# Varying a minibinder against a bacterial CoA-binding domain

An arginine stands out at this site, the first of two in a row on one loop, beside a hydrophobic patch and a helix bearing a glutamate. The target is a bacterial CoA-binding domain-containing protein, possibly just one domain of it, and the binder is a 65-residue, three-helix miniprotein.

Target sequence: MPSIAIVGASRDRTKYGNKAVRAFIQGGWTVYPVNRRENEIEGLQAYPGIGDIPGPVDRISLYVPPEVGITMLEDIALKNPSEFFLNPGSESPALVAVAKRLGMKPILACSIVNIGLRPDMFPDA

Starting binder: MMTRDELYSRLYAYIAERFREEFGPGAEEEADDYLFVVPPLDDDPEASLRAAKAAIDALIRRILQ

In silico complex, binder last:
Amino acid sequence: MPSIAIVGASRDRTKYGNKAVRAFIQGGWTVYPVNRRENEIEGLQAYPGIGDIPGPVDRISLYVPPEVGITMLEDIALKNPSEFFLNPGSESPALVAVAKRLGMKPILACSIVNIGLRPDMFPDA
Amino acid sequence: MMTRDELYSRLYAYIAERFREEFGPGAEEEADDYLFVVPPLDDDPEASLRAAKAAIDALIRRILQ
């Protein structure tokens, strides 16, 4: 079963970090929500950092602003996912450059669309 | 003694207020994402709170450049 860490997961159903959690649950993935403050998101245990996730993950997907995401790239590289996604609003040229310098190949795309779903399938309420 | 939850609630409130002050009403909706720049809680929560506020202030200064 493939696994994903959703960095910037949220309990706020209007945010894409929440829609992604619901989408990947529906897609049959093992989902690790990552949020510094919340203990539970959409019925799943949330983790305060990438390093707190038990074991390896196949995919890491960012839903945080690029100025935040750039501070997390060393932790992401250390976790060594098979795929690393930068969703719209989470990428910048500076972030991409640092990620590449760390040996990663970031994919600039919507993670929900990548698994054949659409964000509008996941309501705000 | 300040708990982890109290620490993060106070940091959330601080970030939200700073964003509202610097970027206007509604900017505080982004505050939750910015908790990631705060190091994990250590054995000295008052020092952790001070260091975390300094890190947030520095990040805001970089955004305003």

Structures and outcomes alike are computed rather than measured, with each effect judged from a predicted interface.

The binder's second helix lies across the site, its first helix reaches the target's R36 and R37, and its third meets the target's E67. Each round is compared with the baseline, the best design so far, and substitutions carry forward only if the variant beats it.

## Round 1: D33→Y + F36→I

In the second helix, D33 rests on the target's V64 and P65, while F36 nestles among target residues V7, V34, N35, R36, V64, V68 and M72. If tested, this pair should come out behind the baseline. No reliable binding mode emerges. Branched isoleucine may fit the pocket poorly, but the tyrosine could also be responsible.

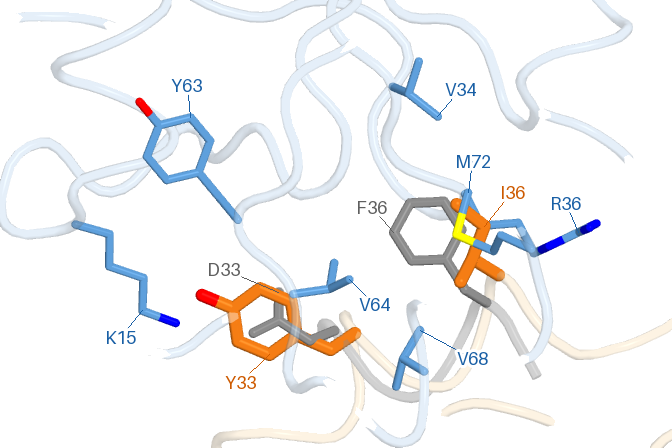
D33→Y + F36→I near target R36, V64 and M72, with old side chains gray, new ones orange and target residues blue. Here and below, any dashes link polar atoms that lie close in one sampled model; only those that persist from model to model count as bonds in the text.

## Round 2: L35→I + F36→I

L35, next to the pocket-filling F36, leans on both target arginines. Carrying two isoleucines, the binder is predicted to interact far more weakly than the baseline. Its placement is uncertain; consecutive β-branched residues may strain the helix.

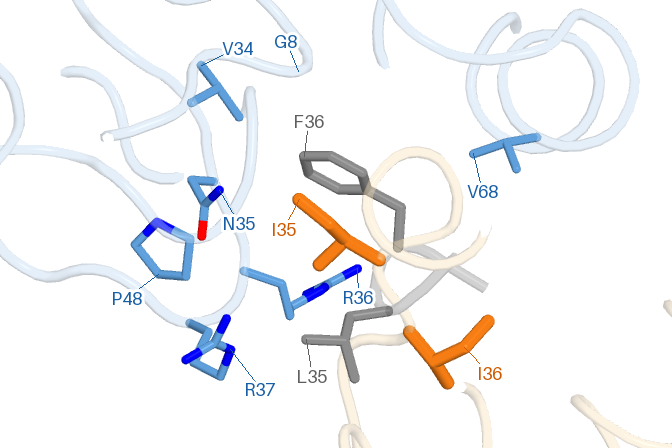
L35→I + F36→I, overlaid on the earlier pose, near target V34, R36 and R37.

## Round 3: D32→L + F36→R

One turn before the pocket residue F36, D32 hydrogen-bonds to the target's N35 and forms a salt bridge with its R37. With these substitutions engineered in, the target should find the binder a far looser partner. The complex is poorly defined, plausibly because a charge pair disappears and a new charge faces hydrophobic surroundings.

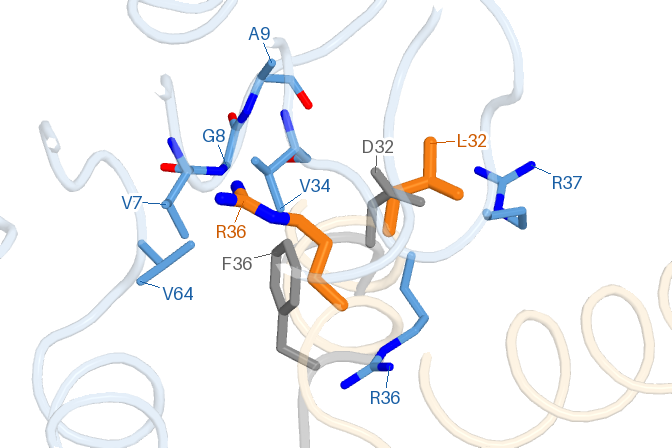
D32→L + F36→R, overlaid on the earlier pose, near target V34, R37 and V64.

## Round 4: Y34→F + P40→W

Second-helix Y34 lies against the target's P65, E67 and V68 and hydrogen-bonds to E67; P40, in the following loop, grazes target R36. The pair is likely to be very detrimental to binding. No dependable pose results. Phenylalanine lacks the hydrogen-bonding hydroxyl, and losing proline may also loosen the loop.

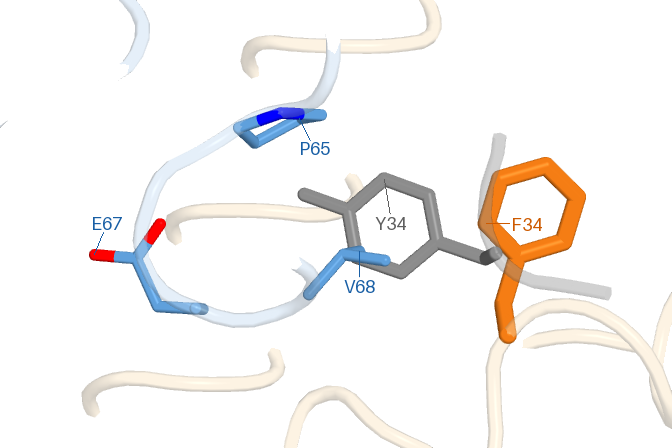
Y34→F beside target P65, E67 and V68.

## Round 5: D5→H + S9→E

Neither of these first-helix residues touches the target consistently. With both substitutions in place, predicted binding is stronger than for the baseline, and both carry forward. H5 finds no steady partner, but E9 forms a salt bridge with target R37, making it the likelier contributor.

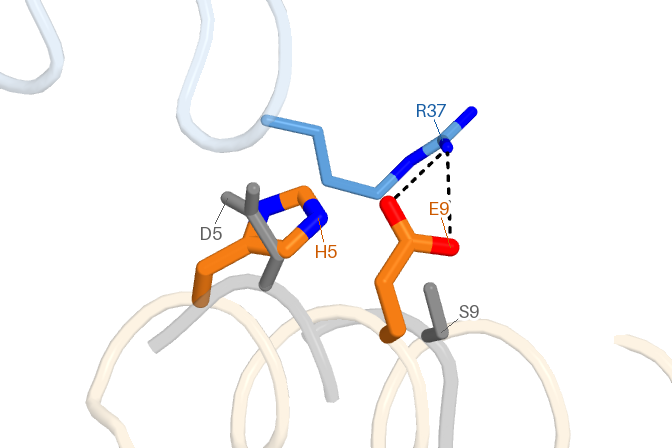
D5→H + S9→E with target R37.

## Round 6: E29→D + D32→I

In the second helix, E29 makes a backbone hydrogen bond with target K15, and D32 holds target N35 and R37. In a test, this variant should fall far behind the baseline. It cannot be placed reliably, and I suspect the loss of the D32 carboxylate more than the shortening at position 29.

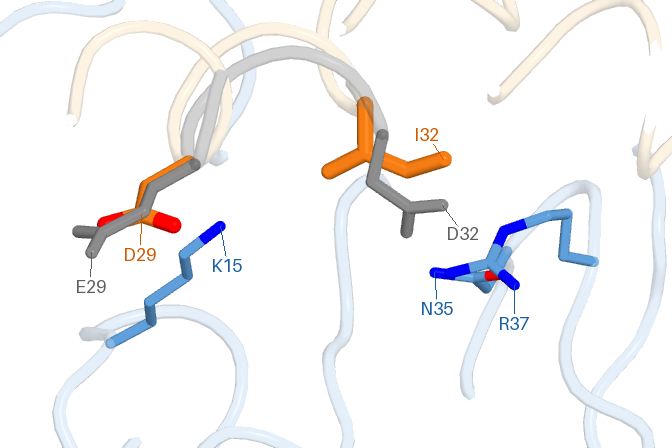
E29→D + D32→I, overlaid on the earlier pose, near target K15, N35 and R37.

## Round 7: F36→I + V37→L

F36 occupies the pocket, and its neighbour V37 touches target V68. With this pair, the modelled interaction is far weaker than the baseline's. Again the pose is uncertain. Both positions remain hydrophobic, which suggests that shape matters too.

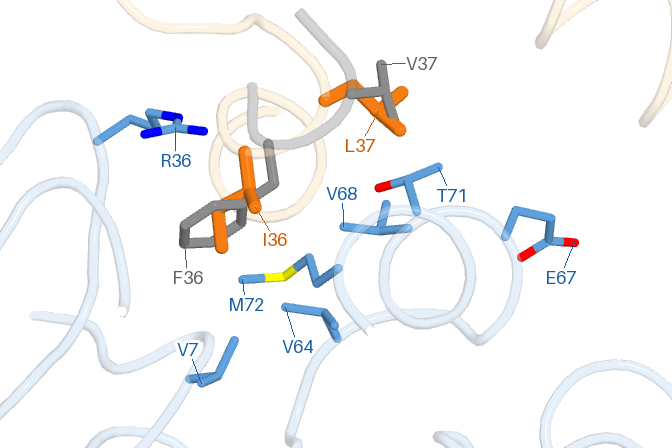
F36→I + V37→L near target V64, V68 and M72.

## Round 8: D32→N + F36→Y

This neutralizes D32, the partner of target N35 and R37, and adds a hydroxyl to the ring in the pocket. The target is expected to find this binder a looser partner. Y36 hydrogen-bonds to the backbone of target V34, and binder R4 pairs with target D52, but N32 keeps only a hydrogen bond to target R37, and binder D33 leaves target V64. The gains apparently do not cover the losses.

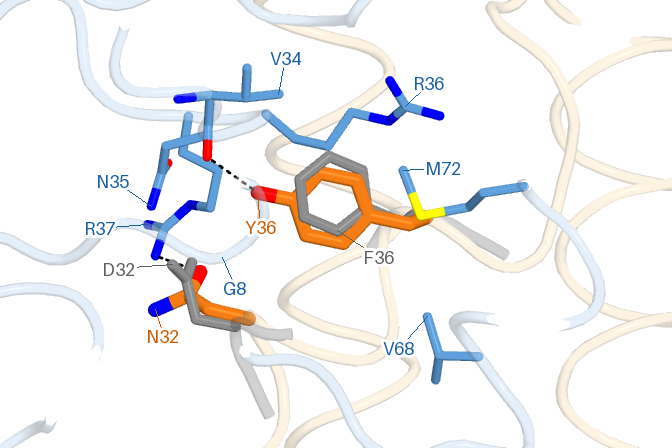
D32→N + F36→Y near target V34, N35 and R37.

## Round 9: D33→H + F36→E

D33 sits on target V64 and P65, beside the pocket holding F36. These substitutions are likely to harm binding severely. No trustworthy complex emerges; burying a carboxylate among valines is probably costly, though the histidine may contribute.

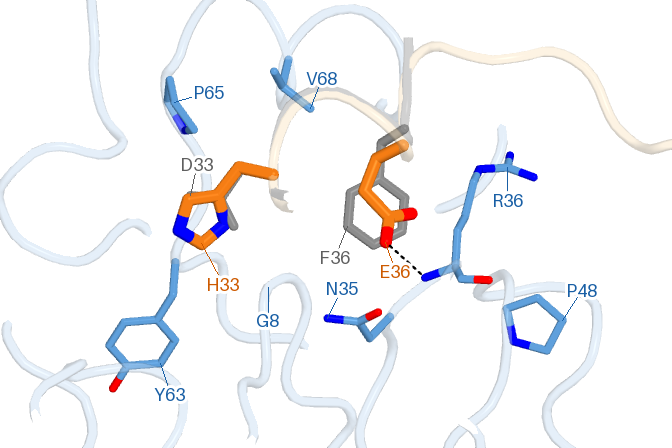
D33→H + F36→E near target R36, P65 and V68.

## Round 10: E9→S + D32→N

E9 and D32 both form salt bridges with target R37, and D32 also bonds to target N35. With both replaced, computed binding is far weaker than for the baseline. The binder has no settled position, consistent with that arginine needing an acidic partner.

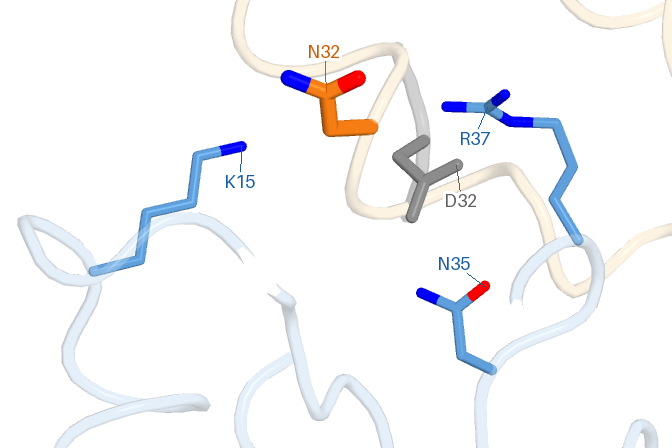
D32→N, overlaid on the earlier pose, near target K15, N35 and R37.

## Round 11: L59→A + I63→R

On the third helix, L59 presses against target E67, which I63 only brushes. If tested, the pair should come out ahead, and it joins the baseline. The roles now swap, with R63 lying against E67 and A59 just reaching it, while binder F36 loses contact with target R36. A positive side chain beside the glutamate plausibly helps, though neither substitution is tried alone.

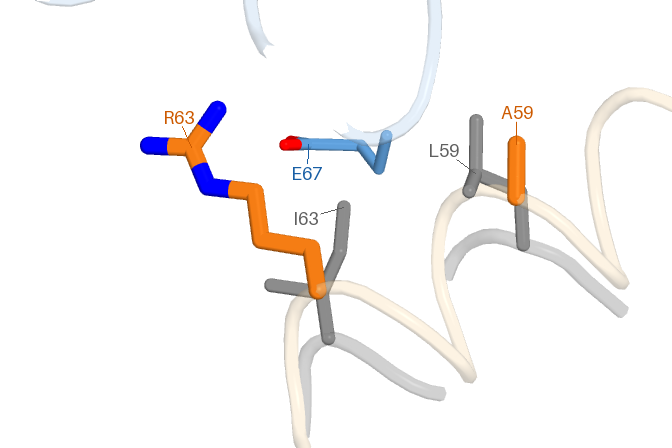
L59→A + I63→R beside target E67.

## Round 12: E9→A + L35→D

E9 pairs with target R37, and L35 lies along both target arginines. Carrying these substitutions, the binder is predicted to hold the target far more weakly. Its pose is unresolved. Alanine cannot make the salt bridge, and aspartate, despite its charge, may be a poor replacement for leucine's nonpolar surface.

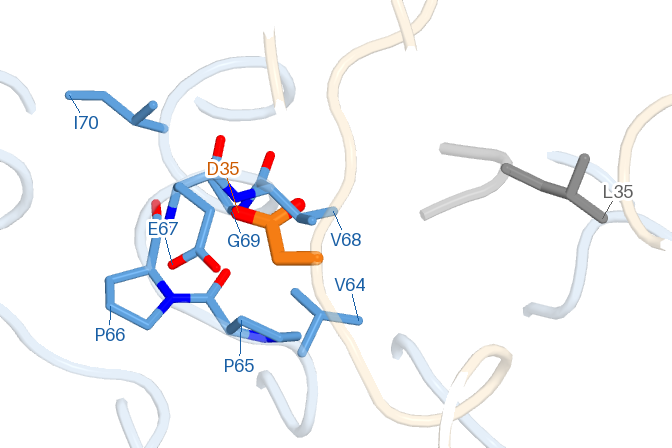
L35→D, overlaid on the earlier pose, with target V64, P65, E67 and V68.

## Round 13: Y12→Q + V38→E

First-helix Y12 rests on target R37, and loop residue V38 makes a backbone hydrogen bond with target R36. So engineered, the binder should be a far looser partner. There is no reliable pose to inspect, but losing the aromatic ring or disturbing the loop could each be to blame.

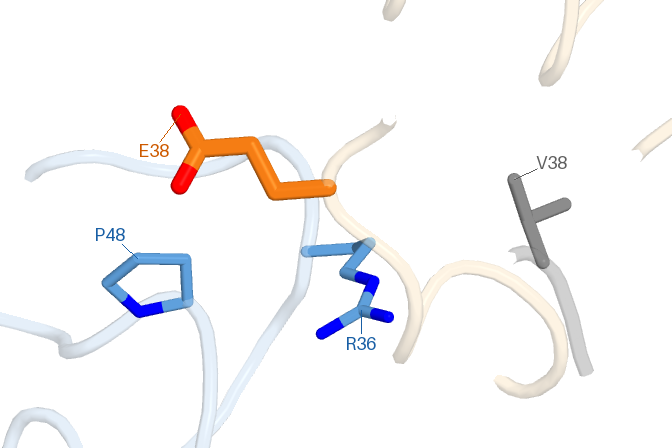
V38→E, overlaid on the earlier pose, near target R36 and P48.

## Round 14: H5→D + F36→M

H5 now skims target R37, while F36 contacts target V34, N35, V64, V68 and M72. The pair is likely beneficial for binding, and both substitutions are kept.

The restored D5 makes no steady contact. M36 touches target N35, R36 and M72 and makes a backbone hydrogen bond with R36. Binder Y8 gains target R37 and binder R62 gains target I70, while Y12's packing and the hydrogen bonds from Y8 and E29 drop away. Flexible methionine may let the backbone settle against the arginine loop, although its effect is not isolated.

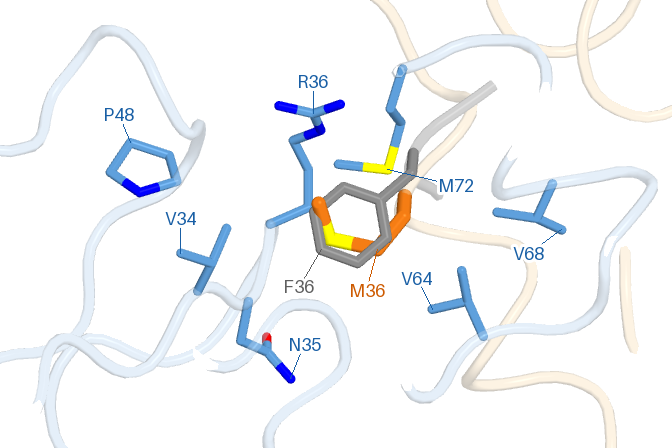
F36→M among target N35, R36, V68 and M72.

## Round 15: F19→L

F19, in the first helix, has no lasting contact with the target. With leucine in place, predicted binding is stronger, and this becomes the baseline. L19 also stays off the target, but binder Y12 regains target R37 and binder E29 regains target K15, while binder E30 approaches the like-charged target E67. No direct contact explains the gain; the helices may repack slightly.

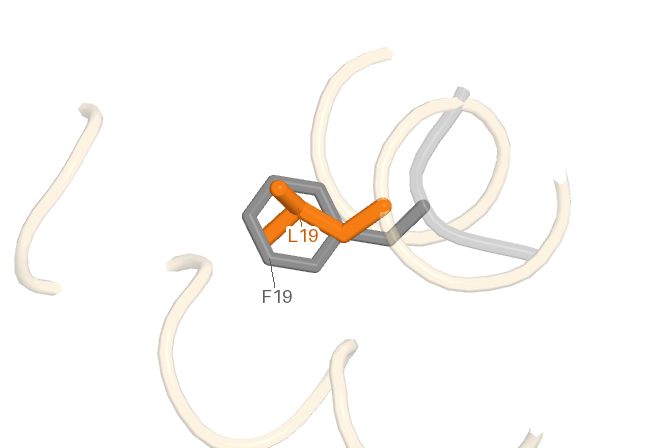
F19→L, with no target residue close enough to draw.

## Round 16: E30→W + M36→Y

Second-helix E30 sits near target E67, and M36 touches target N35, R36 and M72. On testing, this pair should finish far behind the baseline. W30 finds no steady partner, while Y36 fills the pocket and hydrogen-bonds to the target backbone at G8 and V34. Binder D32 loses target N35, however, and binder Y8 trades packing on target R36 for a hydrogen bond. The new tyrosine may displace its neighbours, or the tryptophan may carry its own cost.

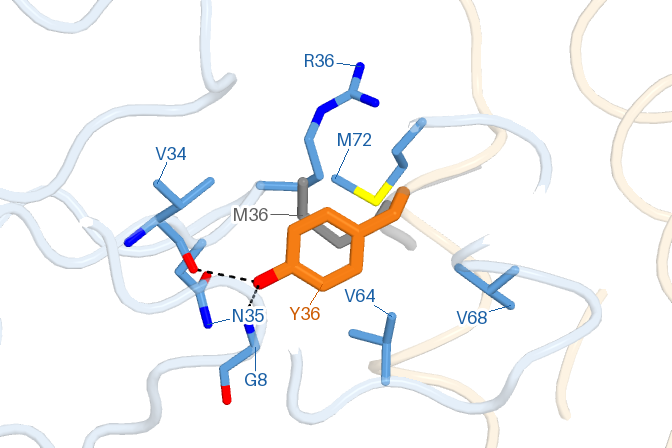
M36→Y among target G8, V34, N35 and M72.

## Round 17: Y8→E + D33→M

First-helix Y8 covers both target arginines, and D33 meets target V64 and P65. With this pair, the modelled interaction is weaker than the baseline's. E8 forms a salt bridge with target R36, and M33 touches target G8 and P65, but binder E29 and M36 lose their backbone hydrogen bonds to the target. The new charge pair seems not to compensate for those bonds and the ring.

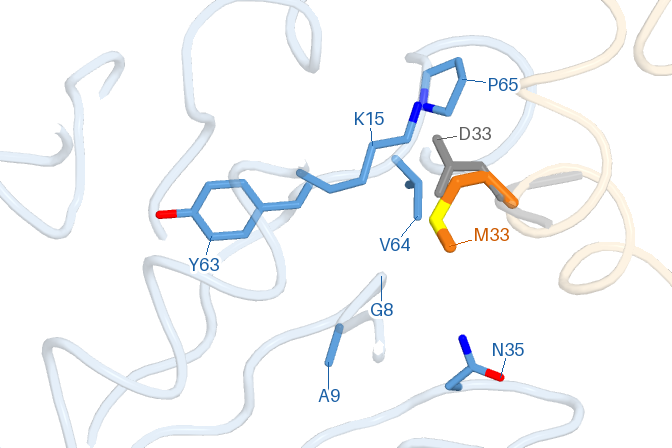
D33→M near target G8, K15, V64 and P65.

## Round 18: D32→E + A59→R

D32 links target N35 and R37, and A59 now rests on target E67. The target should find this variant a much looser partner. E32 turns to target S10 and K15, R59 lies on target T71, and binder R62 loses its hydrogen bond to the backbone of target E67. The longer acid may not fit the original site, and the added arginine may shift the third helix.

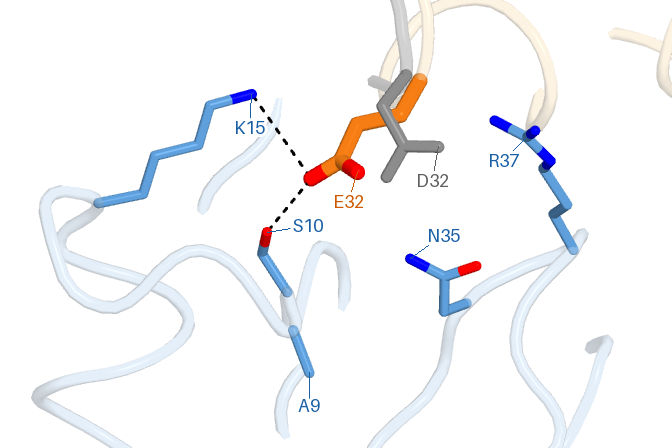
D32→E among target S10, K15, N35 and R37.

## Round 19: L35→F + R63→H

L35 contacts both target arginines, and R63 lies along target E67, now forming a salt bridge. The pair is likely to be strongly detrimental to binding. F35 still meets both arginines, but binder Y8 no longer rests on target R36, and H63 trades the salt bridge for a hydrogen bond. Crowding and lost charge could both contribute.

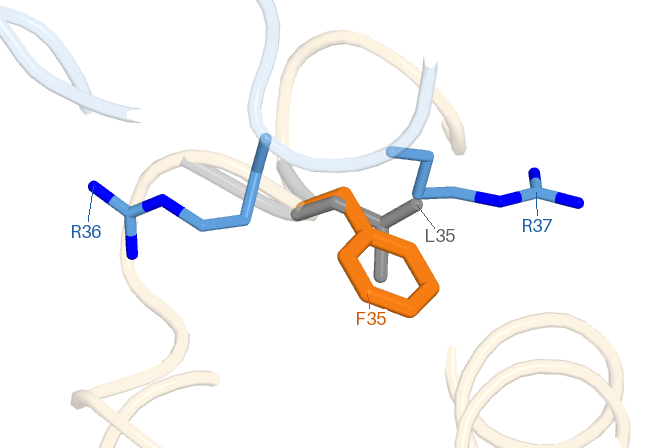
L35→F against target R36 and R37.

## The best design and what the target wants

The round 15 design is the best overall, with predicted binding far better than that of the start. It carries S9→E + F19→L + F36→M + L59→A + I63→R.

Final binder: MMTRDELYERLYAYIAERLREEFGPGAEEEADDYLMVVPPLDDDPEASLRAAKAAIDAAIRRRLQ

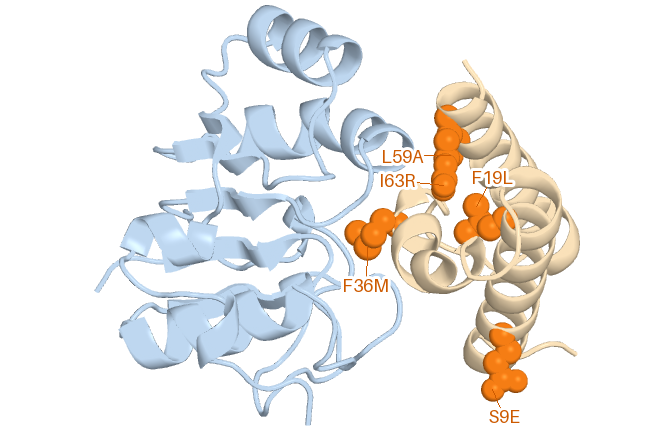
The final complex, with the target pale blue, the binder pale orange and side chains that differ from the start as orange spheres.

The predictions favor surrounding the target's R36 and R37 with both acids and nonpolar surface. On the binder, E9 and D32 supply the charge, Y8, Y12 and L35 supply the packing, and positions 36 and 38 make backbone hydrogen bonds. Every variant replacing D32 fares worse, even with glutamate or asparagine.

At binder position 36 they favor methionine, with phenylalanine workable. Variants with isoleucine, tyrosine or a charged residue there all fall behind, even when the pocket looks well filled. Around the target's E67 they favor the binder's hydrogen-bonding Y34 and positive R63, with a small residue at 59. Away from the interface, leucine is preferred to phenylalanine at binder position 19.

Only that last preference rests on a lone substitution, so the others are inferences from pairs. Taken together, the predictions argue against stripping the acids that face target R37, exchanging the packing on the arginines for polar groups, and putting β-branching or charge at binder positions 35 and 36.